The binder, a nanobody, covered a patch of β-strands and adjoining loops on the PH domain of human TBC1 domain family member 2B, a surface rich in aromatic side chains and bordered by charged ones. All structures and changes in binding described here were computed, and none was measured.

Target: PARLCGYLQKLSGKGPLRGYRSRWFVFDARRCYLYYFKSPQDALPLGHLDIADACFSYQGPDEAAEPGTEPPAHFQVHSAGAVTVLKAPNRQLMTYWLQELQQKRW

Starting nanobody: EVQLVESGGGLVQAGGSLRLSCAASGFIDRVILMDWYRQAPGKQRVVVASIFSDGSTEYSNSVKGRFTISRDNAKNTVYLQMNSLKPEDTAVYYCAALEQSRGGTLEDYWGQGTQVTVSS

Folding the sequences together gives this model.
């Protein structure tokens, strides 16, 4: 079966160096961790997110962008007392990731 | 390919201790974590403890404070120190390794398992 994986942008850094950086994310349903790597070729992860007890926040459909603007594609993962901001390539892929993470952690 | 060999299982009385070993060999460069699972009779195999490549550890709630996972990088060996053992810890314990394959997916490797029996 296909494993949930793909590139997302992760908001990283502090102060003026804070910005989105591309990361390869791979979900491990057995442990319920979402690992992120610099690329799929890197052997060691930069870190992981615990999804089992995570809460997700995102801009809902009634908060969608006005006509002529891009819909929001970012969401927040609240886990272990920290918030991680992730951005998908588009709103559809954001929704896909949210649905899969919420479904597969069970 | 990663190969894992467990040892150290056995019979022990409740309150006792046991130390499991898991020797890893093969192409281990892309292993991102190693862990211990256990499978009690009639139950699903569940994770007990994990040790990540950066040295950080995670434990299931049922073993926190009693079990310690550790790694000897020189020997490519992971240990599970099990203290204050209870009859409910009785299970086959499996060593596992999680590999980030070059295709960008994750692959699990398993040892053969070692029986731990805790008598009351």
């Amino acid at each position: 079966p296909a494993r949930l994986c793909g590139y997302l942008q992760k908001l990283s850094g502090k102060g003026p160096l804070r910005g989105y950086r591309s990361r390869w994310f791979v979900f491990d349903a057995r442990r319920c961790y979402l690992y992120y790597f610099k690329s799929p070729q890197d052997a060691l992860p930069l870190g992981h997110l615990d999804i089992a007890d995570a809460c997700f926040s995102y801009q809902g459909p009634d908060e969608a962008a006005e006509p002529g603007t891009e819909p929001p594609a970012h969401f927040q993962v609240h886990s272990a007392g920290a918030v991680t901001v992730l951005k998908a390539p588009n709103r559809q892929l954001m929704t896909y990731w949210l649905q899969e993470l919420q479904q597969k952690r069970w | 390919e990663v190969q894992l060999v467990e040892s150290g299982g056995g019979l022990v009385q409740a309150g006792g201790s046991l130390r499991l070993s898991c020797a890893a060999s093969g192409f281990i460069d892309r292993v991102i974590l190693m862990d211990w699972y256990r499978q009690a009779p009639g139950k699903q195999r569940v994770v007990v403890a994990s040790i990540f490549s950066d040295g950080s550890t995670e434990y299931s709630n049922s073993v926190k404070g009693r079990f310690t996972i550790s790694r000897d990088n020189a020997k490519n060996t992971v240990y599970l120190q099990m203290n204050s053992l209870k009859p409910e810890d009785t299970a086959v314990y499996y060593c596992a390794a999680l590999e980030q394959s070059r295709g960008g997916t994750l692959e699990d490797y398993w040892g053969q398992g070692t029986q731990v029996t805790v008598s009351s």

Residues were numbered sequentially along each chain, without an antibody numbering scheme. At the start, binder I32, L33, F52 and L98 lay against an aromatic patch containing target Y33, Y35 and F37. Binder D35 and D108 formed salt bridges with the loop bearing target R30 and R31.

## Mutant 1: L33->G/D108->S

L33->G/D108->S gave a poorer predicted binder than the start. Binder L33 had rested on target R31 and Y35, while D108 had paired with target R30 and R31. The mutant could not be placed reliably on the target, and the cost could not be assigned to either mutation.

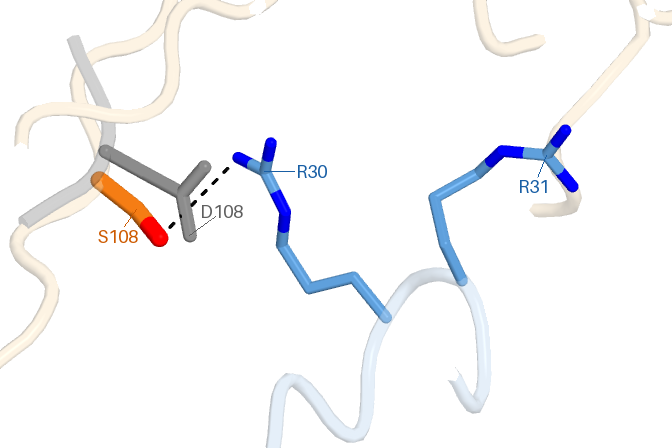
D108->S beside target R30 and R31, with the old side chain gray, the new one orange and target residues blue. Only one of the repeated predictions is pictured each time, with dashes for its possible hydrogen bonds; a bond that most other predictions lack is treated as absent in the text.

## Mutant 2: E58->Y

With E58->Y, predicted affinity was essentially unchanged, and the starting design stayed. In CDR2, the glutamate had packed against target Y33 and hydrogen-bonded to it, whereas tyrosine only grazed it. This suggested that the original contact was worth little.

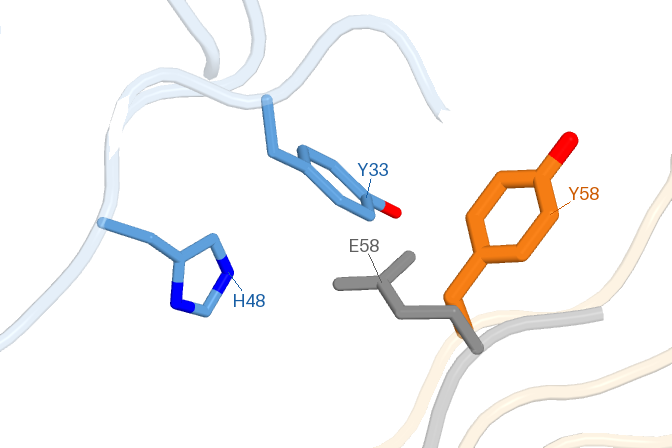
E58->Y with target Y33 and H48.

## Mutant 3: E58->K

With E58->K, predicted affinity was much higher, making this the best design so far. Lysine still lay against target Y33 and added a salt bridge to target D50. That charge pair, unavailable to glutamate or tyrosine, probably explained the gain, which came despite lost hydrogen bonds to target R3, W24 and Q41.

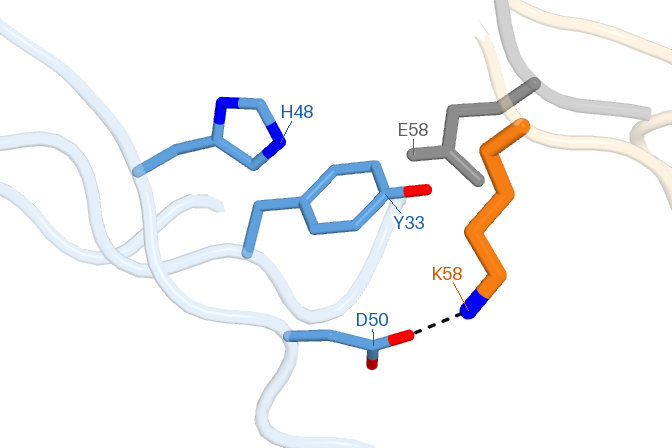
E58->K with target Y33, H48 and D50.

## Mutant 4: D29->Y/D35->W

The predicted effect of D29->Y/D35->W, added to the K58 design, was strongly negative. In CDR1, D29 had only brushed target A43 and L44, but D35 had formed a salt bridge with target R31. No dependable binding mode emerged. Replacing that bridge with a bulky ring was a plausible cause, though not isolated here.

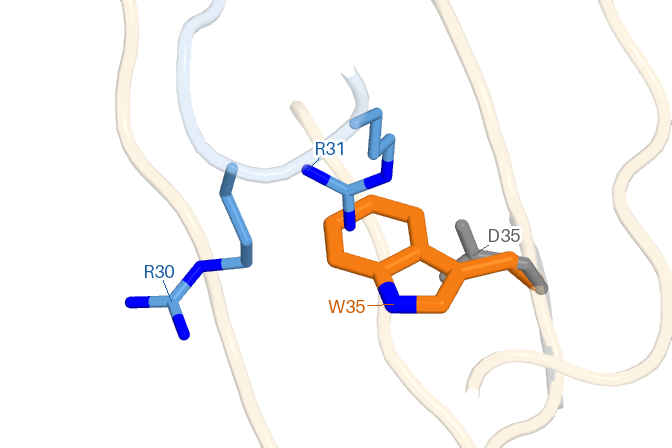
D35->W laid onto the earlier design's pose, near target R30 and R31.

## Mutant 5: D108->Y

D108->Y produced a much poorer predicted binder. This CDR3 residue exchanged its salt bridges with target R30 and R31 for packing against target D28 and R30 and a hydrogen bond to D28. Elsewhere, new hydrogen bonds appeared, while binder L98 left target R31. A large ring may have been ill suited to such charged surroundings.

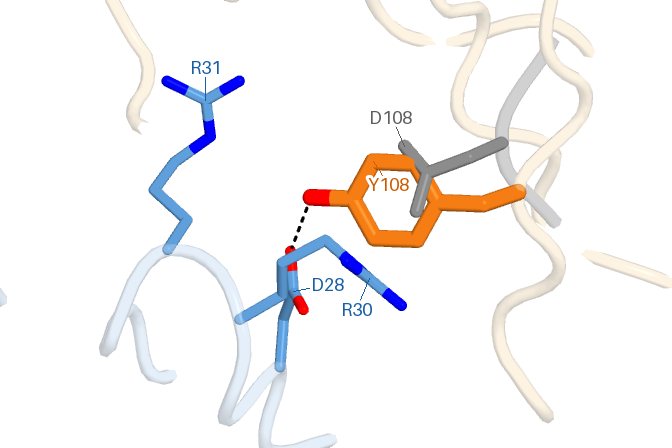
D108->Y with target D28, R30 and R31.

## Mutant 6: D108->L

Predicted affinity was far lower with D108->L. Leucine could not pair with target R30 and R31 as aspartate had, and the modelled complex became uncertain. Like tyrosine, it may have brought too much nonpolar surface to a polar edge.

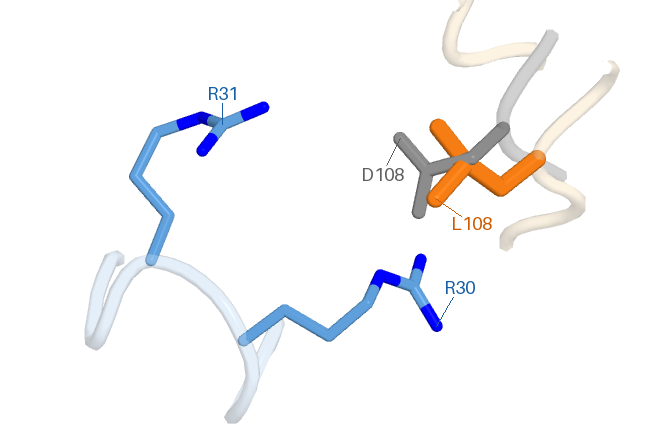
D108->L with target R30 and R31.

## Mutant 7: F52->K

F52->K had a large negative predicted effect. The CDR2 phenylalanine had nestled against target Y33, Y35 and H48, and the mutant lacked a trustworthy placement. A flexible, charged chain was probably a poor substitute for a flat ring among these aromatics.

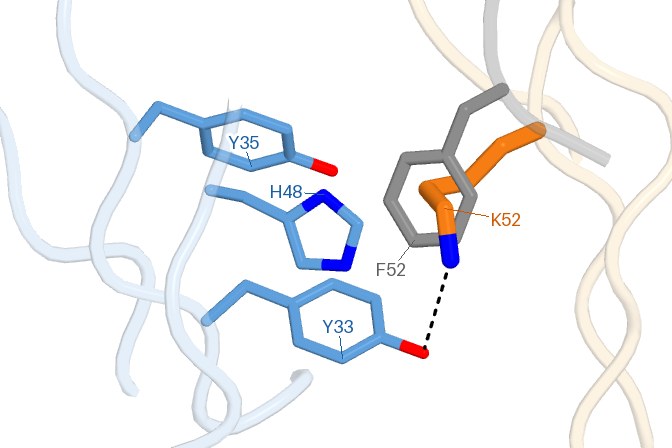
F52->K with target Y33, Y35 and H48.

## Mutant 8: Q100->Y

Q100->Y made a better predicted binder and joined K58 in the best design so far. The CDR3 glutamine had touched target F37 and hydrogen-bonded to the backbone of target P40 and D42. Tyrosine gave up the D42 bond but kept the rest, adding packing against P40 and a hydrogen bond to target W24. A ring with a polar tip seemed to suit this largely nonpolar site. Meanwhile, binder I32 shifted from target F37 to L44.

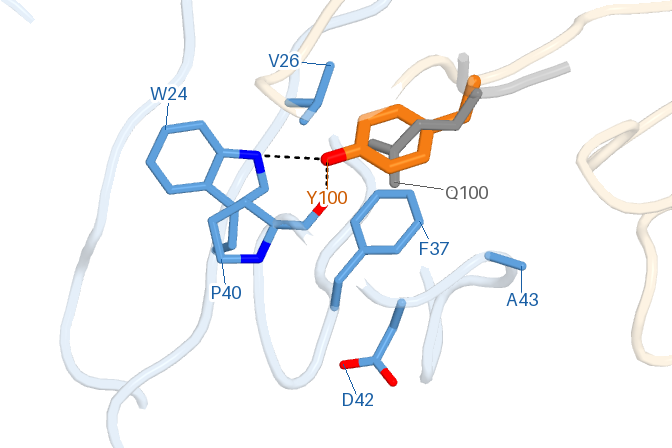
Q100->Y with target W24, V26, F37, P40, D42 and A43.

## Mutant 9: V31->I/D108->K

The predicted effect of V31->I/D108->K was positive, and both mutations entered the best design so far. Binder residue 31 only skimmed target L44 before and after. K108 lost the aspartate's salt bridges and hardly reached target R30 and R31.

Around them, target R31 traded contacts with binder L33 and L98 for packing against framework V47 and a hydrogen bond with binder S50, while binder T105 met target R3. This rearrangement may have outweighed the lost bridges, but neither mutation could be credited alone.

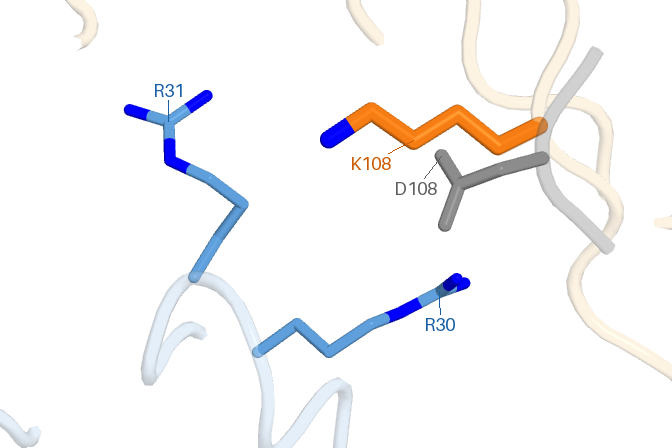
D108->K with target R30 and R31.

## Mutant 10: R30->K/T105->Y

R30->K/T105->Y lowered predicted affinity. Binder R30, in CDR1, had leaned on target A43, which lysine scarcely reached. In CDR3, Y105 kept threonine's packing against target R3 and added a hydrogen bond to it. However, the backbone of binder G104 lost its own bond to R3, and binder I32 left target L44. Either mutation could have been responsible.

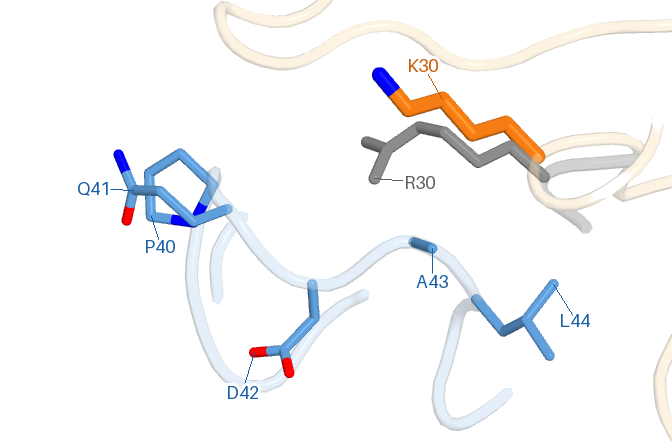
R30->K with target P40, Q41, D42, A43 and L44.

## Mutant 11: S53->E

The S53->E mutant was a far poorer predicted binder. The small CDR2 serine had sat at the fringe of target L44 and P45, and with glutamate no convincing complex was obtained. A longer, charged side chain may have been hard to accommodate beside these nonpolar residues.

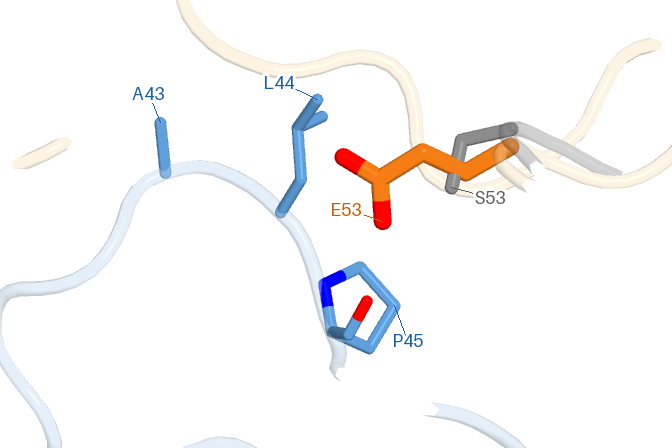
S53->E laid onto the earlier design's pose, near target A43, L44 and P45.

## Mutant 12: F52->H

With F52->H, predicted affinity was lower. Histidine preserved the packing against target Y33, Y35 and H48 and even added a hydrogen bond to Y35, so the contacts did not explain the loss. Together with the lysine result, it suggested a preference for a nonpolar ring.

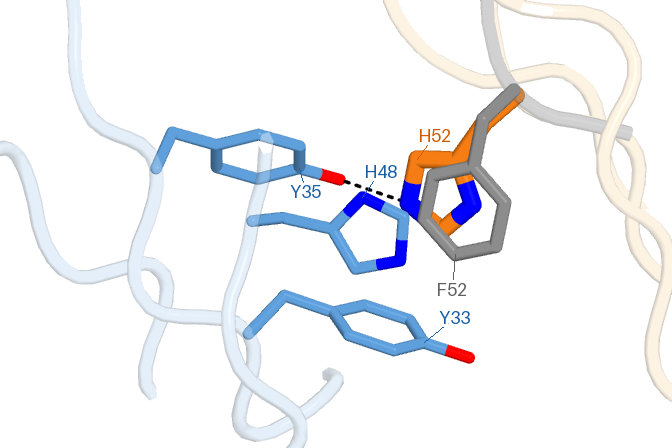
F52->H with target Y33, Y35 and H48.

## Mutant 13: R30->Y

For binder R30->Y, the predicted effect was strongly negative. Tyrosine lay against target A43 just as arginine had, leaving no clear explanation in the contacts.

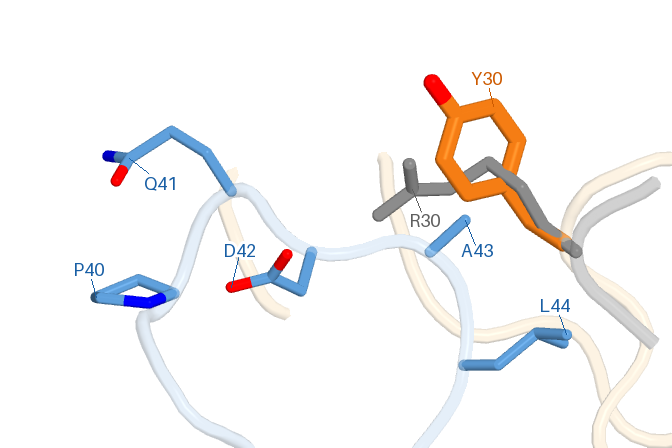
R30->Y with target P40, Q41, D42, A43 and L44.

## Mutant 14: S50->T

S50->T yielded a poorer predicted binder. The hydrogen bond from this CDR2 position to target R31 survived, but target Y35 lost contact with binder F52 and met binder L33 instead. The extra methyl group may have disturbed the neighboring packing.

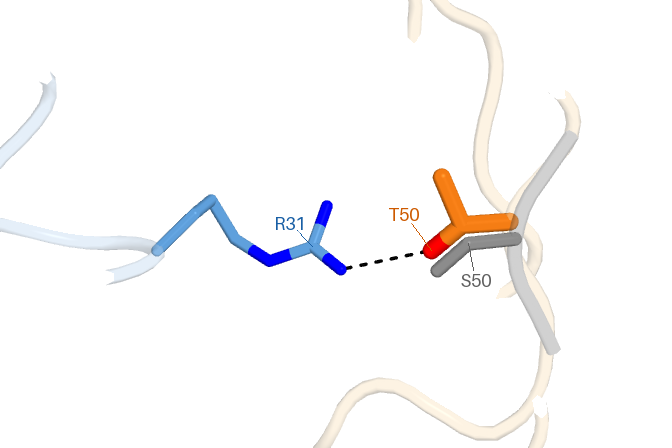
S50->T with target R31.

## Mutant 15: D35->G

Predicted affinity was much lower after D35->G. The salt bridge to target R31 vanished, and glycine made no lasting contact. A new hydrogen bond between binder Y37 and that arginine apparently could not replace the negative charge.

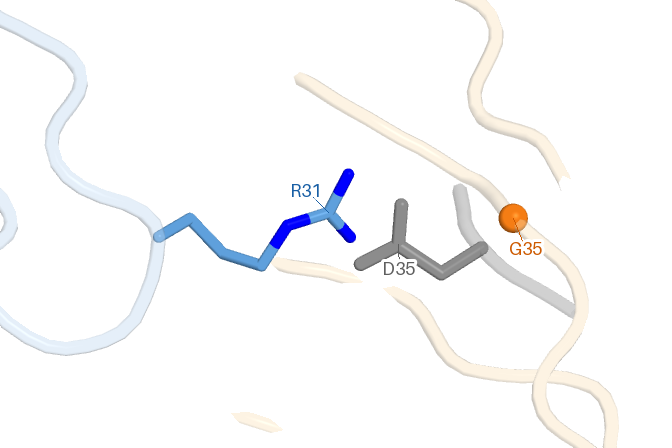
D35->G with target R31.

## Mutant 16: R30->S/Y100->Q

R30->S/Y100->Q resulted in a far poorer predicted binder. It removed the arginine resting on target A43 and the tyrosine that by then engaged target W24, V26, F37 and P40, and the mutant's position on the target was unresolved. Glutamine had already fared worse than tyrosine at binder position 100, so the reversal probably contributed, though its share was unknown.

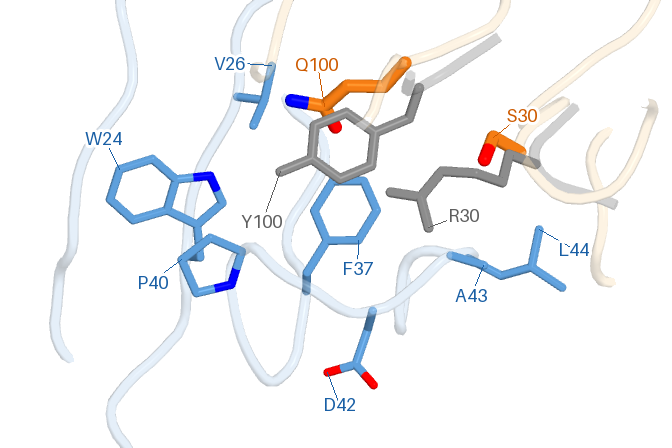
R30->S/Y100->Q laid onto the earlier design's pose, with target W24, V26, F37, P40, D42, A43 and L44.

## The final design

The best design overall was mutant 9, which carried V31->I/E58->K/Q100->Y/D108->K. Its predicted affinity was far higher than that of the start, and its interface was modelled with confidence.

Final nanobody: EVQLVESGGGLVQAGGSLRLSCAASGFIDRIILMDWYRQAPGKQRVVVASIFSDGSTKYSNSVKGRFTISRDNAKNTVYLQMNSLKPEDTAVYYCAALEYSRGGTLEKYWGQGTQVTVSS

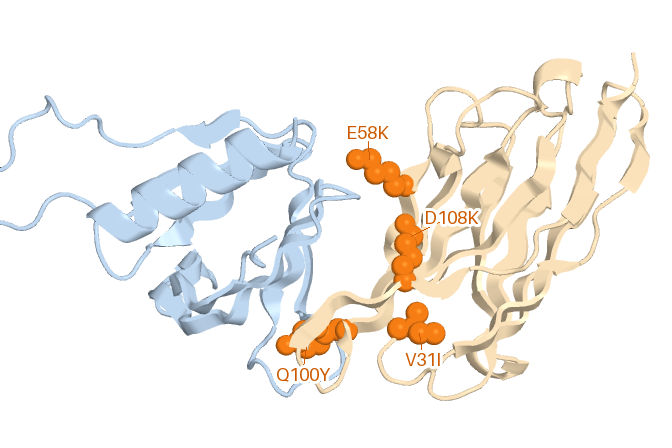
The final complex, with the target pale blue, the binder pale orange and side chains that differ from the start as orange spheres.

## What the predictions favored

On the target's aromatic face, the predictions favored rings: phenylalanine at binder position 52 against target Y33, Y35 and H48, and tyrosine at binder position 100 among target W24, F37 and P40. Binder I32, L98 and L106 supplied further packing but were never varied. At the edges, complementary charges were favored, with binder K58 facing target D50 and binder D35 facing target R31. Arginine remained preferred at binder position 30, as did small serines at 50 and 53.

The changes to avoid in the binder, by these predictions, were polar replacements for F52, loss of the acid at 35, larger side chains at 50 or 53, and leucine or tyrosine at 108. Lysine was accepted at 108, at least alongside I31, so not every salt bridge had to be kept.